Side-chain replacements in a nanobody against an Avibacterium DUF1851 protein

The target was a DUF1851 domain-containing protein from Avibacterium, or possibly one domain of it: MNYTKKLLEISKPISNKPDISLNIPQKIKMLFNEFNSYQSFEGALRICCWKEIGFRNILGWDDFMRRNIDKDTFFFADNIIGDGFCLKNDLFFKYDFETGNFEFMGEDLEQFAKTLLLDYNYFTAYSLAKEWQIKNGVITSKEILLPKIPFILGGEYKHENLVKKTMKYGLEKKIEIKKTLENIPDGEKIIFEN

The starting binder was a nanobody (VHH): QLQLVESGGGLVQAGGSLRLSCTASGFTPVAGWFRQGPGKEREFVASILWDGSLTYYADSVKGRFTISRDNAKNTLYLQMNSLKSEDTAVYYCAAARSPGEFSGRRFPYWGKGTRVTVSS

Computed backbone of the complex, before any changes:
Amino acid sequence: MNYTKKLLEISKPISNKPDISLNIPQKIKMLFNEFNSYQSFEGALRICCWKEIGFRNILGWDDFMRRNIDKDTFFFADNIIGDGFCLKNDLFFKYDFETGNFEFMGEDLEQFAKTLLLDYNYFTAYSLAKEWQIKNGVITSKEILLPKIPFILGGEYKHENLVKKTMKYGLEKKIEIKKTLENIPDGEKIIFEN
Amino acid sequence: QLQLVESGGGLVQAGGSLRLSCTASGFTPVAGWFRQGPGKEREFVASILWDGSLTYYADSVKGRFTISRDNAKNTLYLQMNSLKSEDTAVYYCAAARSPGEFSGRRFPYWGKGTRVTVSS
Repeated sequence: MNYTKKLLEISKPISNKPDISLNIPQKIKMLFNEFNSYQSFEGALRICCWKEIGFRNILGWDDFMRRNIDKDTFFFADNIIGDGFCLKNDLFFKYDFETGNFEFMGEDLEQFAKTLLLDYNYFTAYSLAKEWQIKNGVITSKEILLPKIPFILGGEYKHENLVKKTMKYGLEKKIEIKKTLENIPDGEKIIFEN
Repeated sequence: QLQLVESGGGLVQAGGSLRLSCTASGFTPVAGWFRQGPGKEREFVASILWDGSLTYYADSVKGRFTISRDNAKNTLYLQMNSLKSEDTAVYYCAAARSPGEFSGRRFPYWGKGTRVTVSS
């Protein structure tokens, strides 16, 4: 079965025709043959070339990403809870902005699509997103559901722990937590005055 | 491997107080408390960053429980005040040594738990 074809079949375009001036990595070029951006799983997965939405340059976001994310990482999709999907060193990953972890998803687009579709509820947060949007209203592809209690800090994957935020604000908060955790002095003990 | 050992559980009357401790075998940049009541799924209680700068509480315990830590002793505390029968549970300490250790939306290290019983 061609999983890439299946992914495109269940996707709805958000934008019109592809902008042929875009320098899109060859491995993902076929995602953008007809349109620049898509959503699927009722908005839980958003596939976007860099100029339309996502991680690069919404409201000046591009400079923030360059300072915080490796320049060799190309984001082409995200899920509704703010995880990113990217190419890094010509391989496909899910990136968790709270932890900084790259979860391998495949060597090519077909393997990526297969991995995603065979475990779509995990990769897109579909059930969680659907429950939240039924109760609180549909969100746009420029927004994410941000945990009130960060997942890395034990926050539960439940709709009650989620609040709608702009993509920029939400990702800034996730990276702020990650940076706080990374700034612990190496080998040193931290003294609290509790 | 990181080892976590809880202590301080016991029987307490409703309205009373109890303090739980969790001693870790090493540094825990992220740590927290979870609990599992009879016949229920494990649920989040509280968490704290290594420098105490960020603390988080479940709505059911907010205002009654206080999480804190003493990094010189590698010890995490949970001060539980105004206890209710609904707080009866096994309380677990959980931690990570770094953000990179998280997998599948779960803390990588857990203690064996300490039982708290709140009698009416």

The site centered on a target loop running from K148 to Y157, which carried the nonpolar residues I149, P150, F151, I152 and L153, followed by G154. Beside it lay a second target patch, formed by T180 and L181 in a helix and I184 and P185 in the following loop. Numbering is sequential along each chain and follows no antibody scheme. Nothing was measured in the laboratory: all structures and effects on binding were computed predictions.

Each variant carried one replacement in the binder and was compared with the parent sequence, meaning the best design up to that point.

The first replacement was Y to F at position 56, where the tyrosine lay against target I149, P150 and L153. The calculation disfavored it, and the starting design remained the parent. No reliable pose emerged for the variant. Phenylalanine keeps the ring and lacks only the hydroxyl, so that group may have mattered, although the contacts showed no hydrogen bond to explain why.

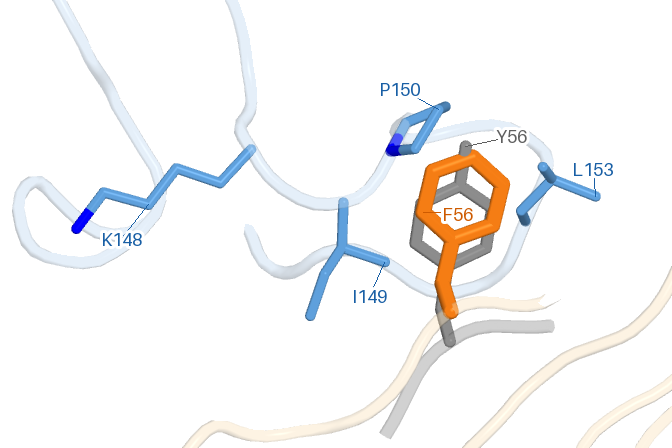
Y to F at binder position 56, with the old side chain in gray, the new one in orange, and target K148, I149, P150 and L153 in blue. Only one of the repeated predictions is pictured each time, with dashes for its possible hydrogen bonds; the description keeps to bonds found in a majority of the models.

Next came G to S at position 100, in the binder's third complementarity-determining region (CDR3). The glycine only grazed target T99 and N101. This variant was favored and became the parent sequence. The serine made only marginal contact with N101, and binder P99 lost its contact with target T99, so the contacts did not account for the gain. One possibility is that serine, being less flexible than glycine, steadied the loop.

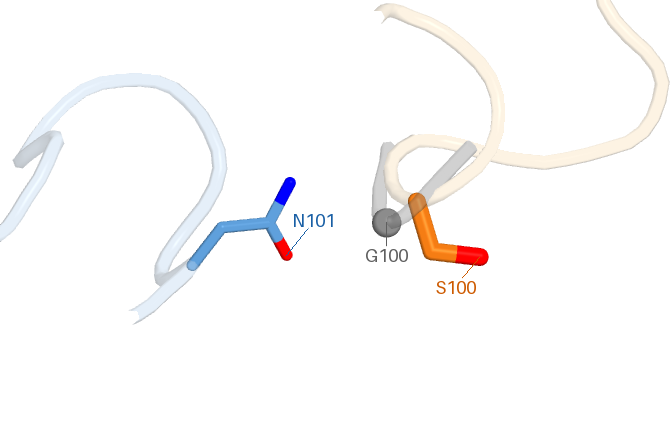
G to S at binder position 100, shown with target N101.

With S100 in place, F to L at position 107 changed a ring that rested on target L153 and G154. The replacement was disfavored. Leucine still reached G154 but no longer L153. Contacts appeared elsewhere, including a salt bridge from binder E41 to target K158 and packing of binder V30 against target I152, but they did not compensate. The smaller side chain probably covered the target loop less well than a broad, flat ring.

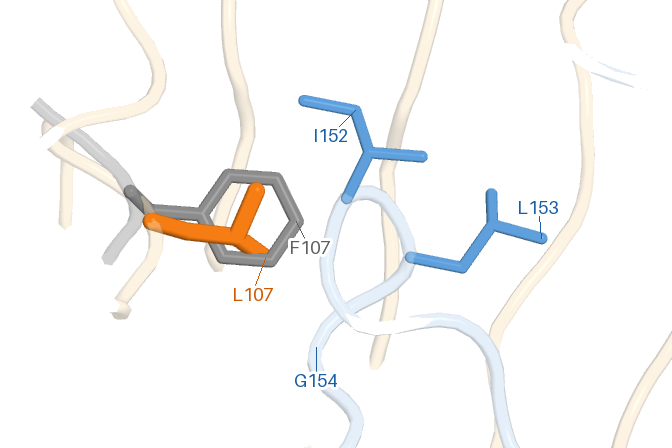
F to L at binder position 107, beside target I152, L153 and G154.

R to M at position 105 removed a positive charge. In the parent, the arginine formed a salt bridge with target D83, hydrogen-bonded to and lay against Y157, and sat near the like charge of K94. The calculation disfavored methionine. It kept the packing against Y157 but made neither polar interaction, and the binder shifted on the target. Losing those interactions seemingly cost more than any relief of repulsion from K94 returned.

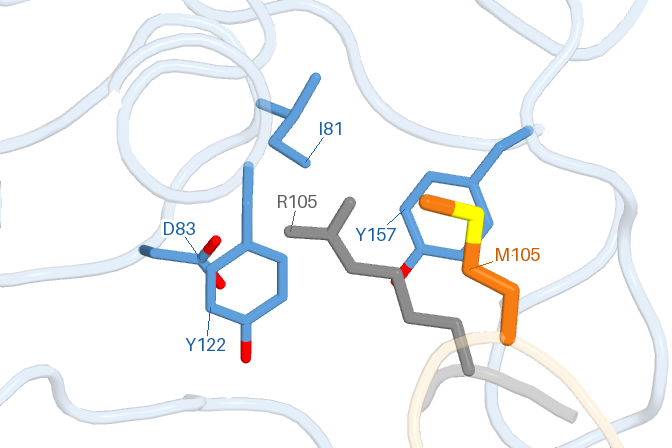
R to M at binder position 105, with target I81, D83, Y122 and Y157.

In CDR1, V to Y at position 30 put a large aromatic side chain where a small branched one had touched target L153. This variant was strongly disfavored, and it could not be placed on the target with confidence. The ring may have been hard to accommodate in this parent, but there were no dependable contacts with which to check that idea.

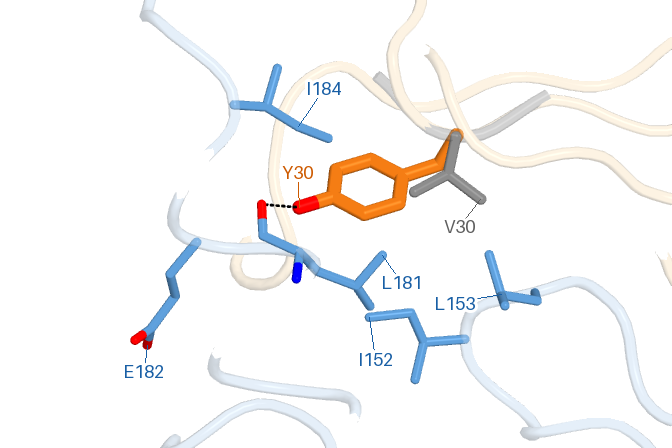
V to Y at binder position 30, with target I152, L153, L181, E182 and I184.

Another variant carried P to Y at position 99, where the proline met L181 on the target helix. The calculation disfavored it by a wide margin and gave no trustworthy arrangement of the complex. Proline is compact and restricts the backbone, so tyrosine could have loosened CDR3, crowded the helix, or both.

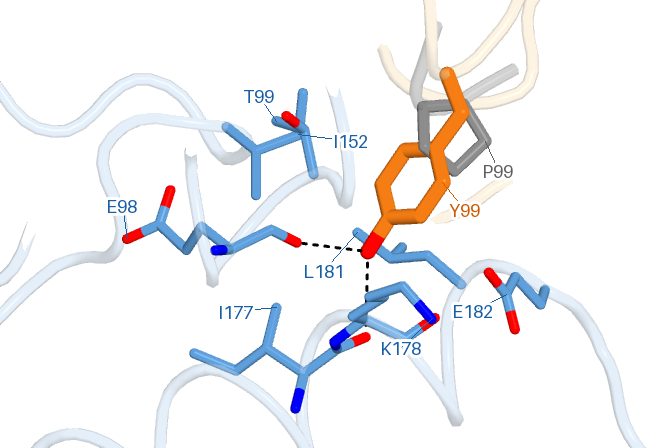
P to Y at binder position 99, with target residues including T99, I152, I177 and L181.

S to P at position 47 altered a serine that touched target L153 and hydrogen-bonded to its backbone. The variant was heavily disfavored, and its binding mode was left uncertain. Proline has no hydroxyl to make that bond. It also fits poorly in most beta strands, so it may have distorted the nanobody strand leading into CDR2.

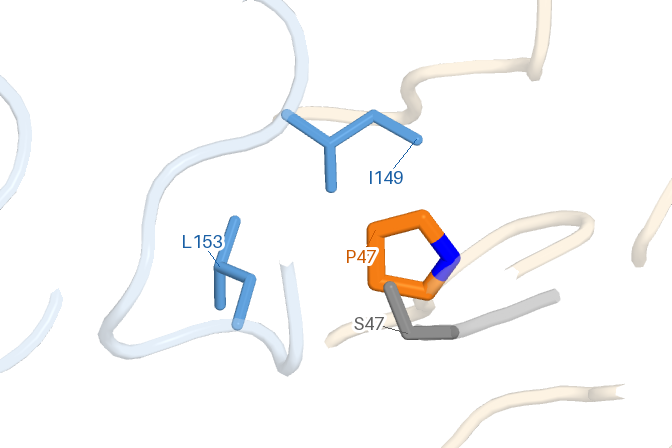
S to P at binder position 47, near target I149 and L153.

Y to L at position 56 exchanged the ring lying on target I149, P150 and L153 for a branched aliphatic group. The calculation strongly disfavored the exchange, and no convincing pose resulted. Although the target surface here was nonpolar, hydrophobicity alone appeared insufficient. Leucine lacks both the hydroxyl and the flat aromatic face, a shape that often sits well against proline.

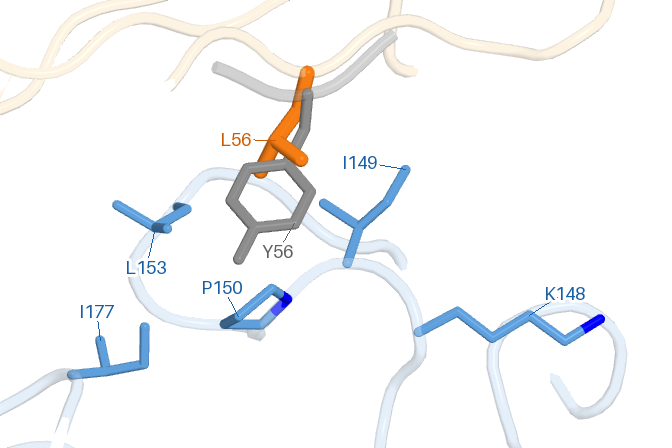
Y to L at binder position 56, with target K148, I149, P150, L153 and I177.

At the second patch, W to T at position 50 shortened a side chain that spread across target N183, I184 and P185. This replacement was disfavored. Threonine retained I184 and picked up I190 but lost N183 and P185, while binder F102 gained a backbone hydrogen bond to target N101. The wide indole of tryptophan probably buried more of this target loop than a small polar residue could.

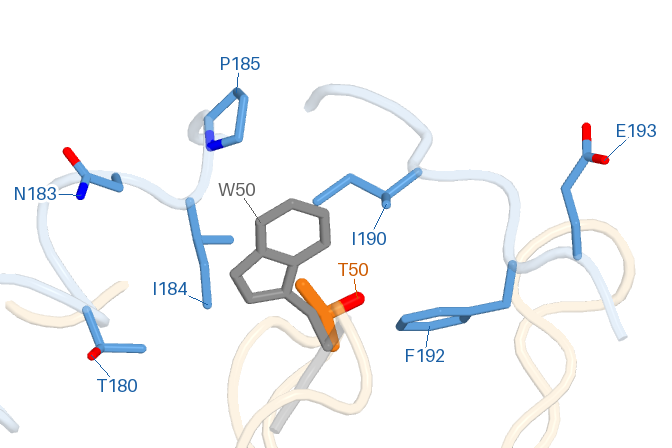
W to T at binder position 50, with target residues including N183, I184, P185 and I190.

Y to F at position 56 was then tried in the parent carrying S100, where the tyrosine still contacted target I149, P150 and L153. It was disfavored, as it had been in the starting design, and again the pose was unreliable. Phenylalanine cost less than leucine had in this same parent, which suggested that the ring supplied part of what the position needed and the hydroxyl a further part.

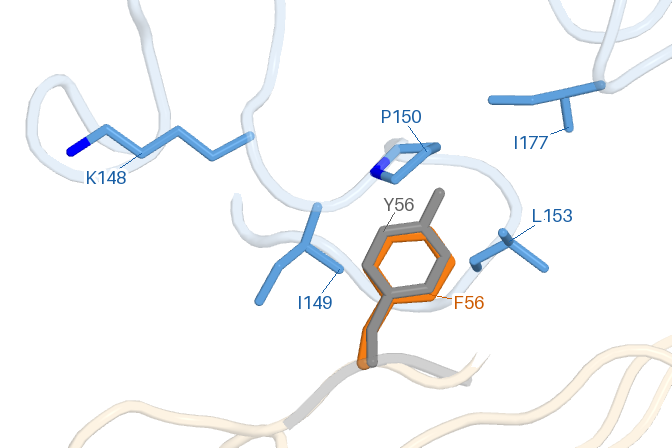
Y to F at binder position 56, with target K148, I149, P150, L153 and I177.

R to W at position 105 set a bulky aromatic group in place of the arginine that paired with target D83 and bonded to Y157. The calculation disfavored the variant and did not settle on a confident structure. Tryptophan could in principle stack on a tyrosine, but its size apparently did not substitute for the flexible reach and charged tip of arginine.

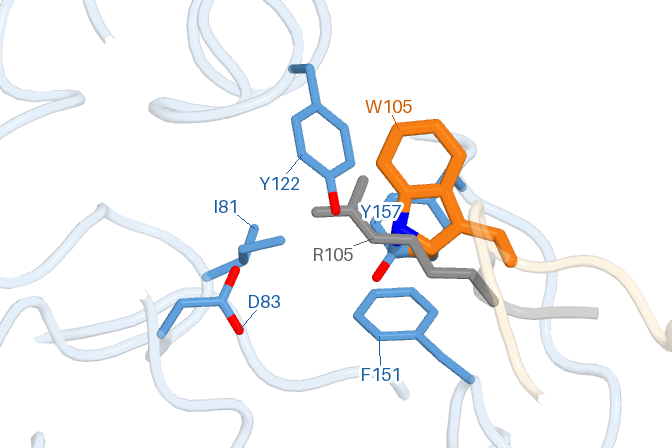
R to W at binder position 105, with target I81, D83, Y122, F151 and Y157.

F to Q at position 107 introduced a polar amide where the ring had covered target L153 and G154. It was strongly disfavored, with no dependable pose to inspect. Burying an amide without hydrogen-bond partners is costly, which may explain why glutamine fared worse here than the nonpolar leucine.

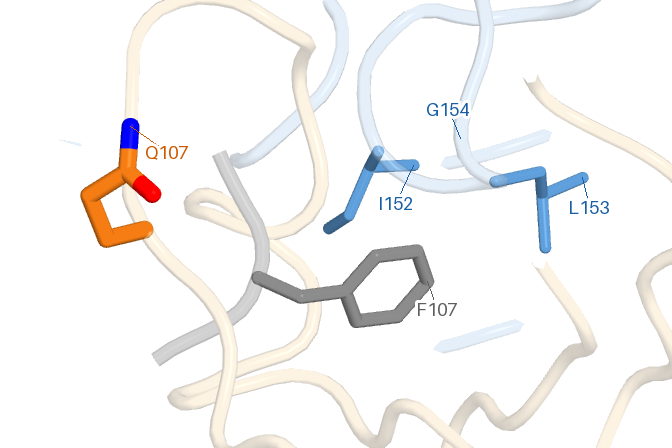
F to Q at binder position 107, with the variant laid onto the parent's pose beside target I152, L153 and G154.

R to N at position 105 replaced the long side chain that reached target D83 and Y157 with a short, neutral one. The calculation disfavored it. The binder shifted, and asparagine packed against target F151 and Y157 and hydrogen-bonded to the backbone of G155, while binder P99 regained target T99. The salt bridge was gone. Since methionine, tryptophan and asparagine had all fallen short, the position seemed to prefer arginine's combination of length, charge and hydrogen-bond donors.

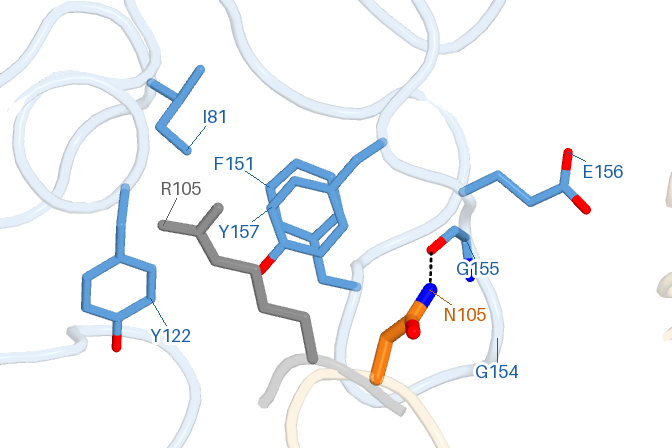
R to N at binder position 105, with target residues including Y122, F151, G155 and Y157.

Near the start of CDR3, A to I at position 96 enlarged a residue that had no consistent contact with the target. The calculation strongly favored this variant, and the parent sequence now carried both I96 and S100. The isoleucine packed against target I152, and binder F107 gained a contact with that same residue. The added nonpolar bulk most likely filled a gap and helped enclose I152.

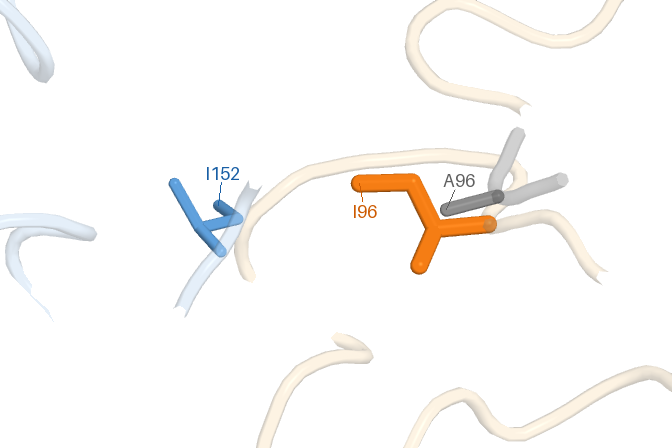
A to I at binder position 96, shown with target I152.

V to Y at position 30 was repeated in this new parent, where the valine still touched target L153. The calculation was essentially indifferent, so valine was retained. Tyrosine lay against L153 and hydrogen-bonded to its backbone. Binder F34 gained target G154, and binder P99 gained target T99 and E182, but P99 lost a backbone hydrogen bond to target N101 and binder F107 lost L153. These gains and losses may have cancelled. The same replacement had been strongly disfavored before I96 was present, showing that an outcome in one parent need not transfer to another.

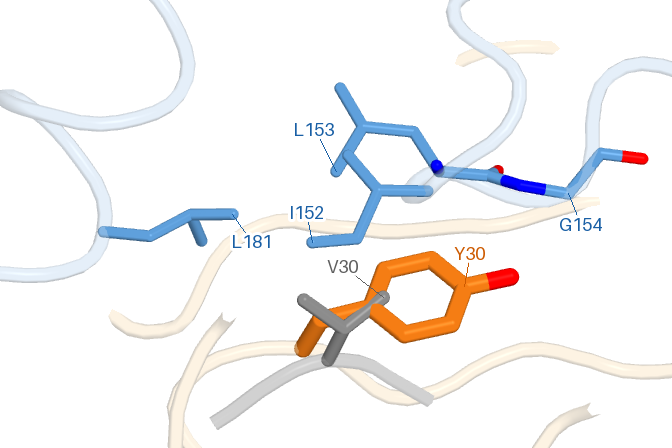
V to Y at binder position 30, with target I152, L153, G154 and L181.

P to L at position 29 changed a CDR1 proline that rested on target I184. The variant was favored, and L29 joined I96 and S100 in the parent sequence. Leucine kept I184 and extended to target L181, although binder L49 lost its own contact with L181. The longer nonpolar side chain plausibly helped by spanning the target helix and the adjoining loop.

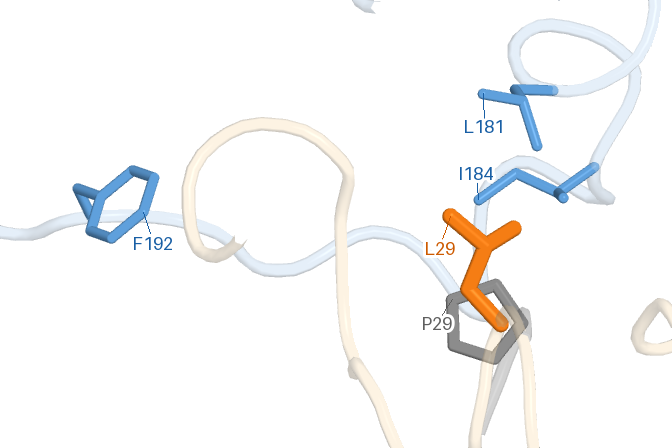
P to L at binder position 29, with target L181, I184 and F192.

F to V at position 27 trimmed a ring that touched target I184 and E188. The replacement was neither favored nor disfavored, and the parent kept phenylalanine. Valine made no lasting contact with the target, so the ring's contacts had probably contributed little to predicted binding.

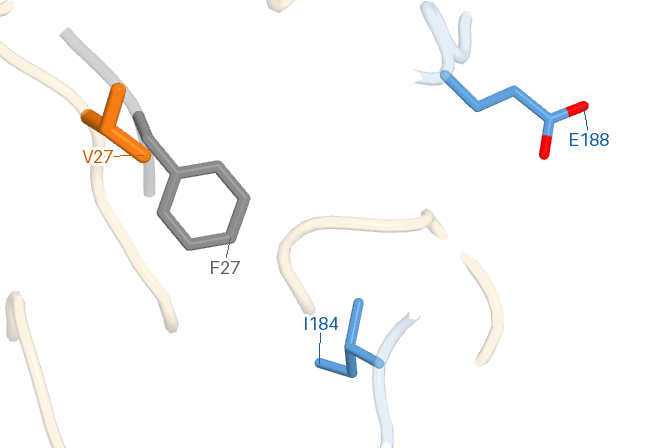
F to V at binder position 27, with target I184 and E188.

The best design overall combined P to L at position 29, A to I at position 96 and G to S at position 100. The calculation strongly favored it over the starting nanobody and modelled its interface with confidence. Its sequence was: QLQLVESGGGLVQAGGSLRLSCTASGFTLVAGWFRQGPGKEREFVASILWDGSLTYYADSVKGRFTISRDNAKNTLYLQMNSLKSEDTAVYYCAAIRSPSEFSGRRFPYWGKGTRVTVSS

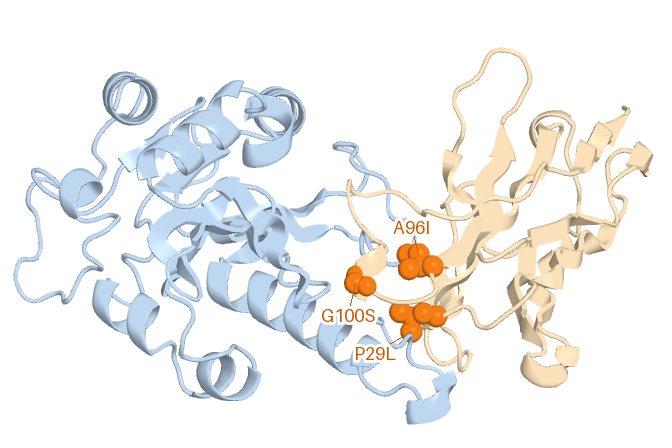
The whole final complex, with the target in pale blue, the binder in pale orange, and the replaced side chains L29, I96 and S100 as orange spheres.

Taken together, the predictions favored a binder that wrapped the target loop from I149 to G154 in well-fitted, largely nonpolar side chains. That meant tyrosine at binder position 56 against target I149, P150 and L153, phenylalanine at 107 over I152 to G154, and isoleucine at 96 reaching I152, with serine at 47 bonding to the L153 backbone. On the neighboring patch, they favored leucine at 29 across target L181 and I184, and tryptophan at 50 on I184 and P185. In CDR3 they preferred proline at 99, serine at 100 and arginine at 105. That arginine lay against target Y122 and Y157 in the final model, without the D83 salt bridge, so its value could not be tied to one partner.

The replacements to avoid, by these predictions, were those that shrank the aromatic side chains at binder positions 50, 56 and 107, removed the hydroxyl at 56, neutralized 105, or put proline at 47 or tyrosine at 99. Position 27 tolerated a smaller side chain, while position 30 accepted tyrosine only once I96 was present, and with no gain in predicted binding.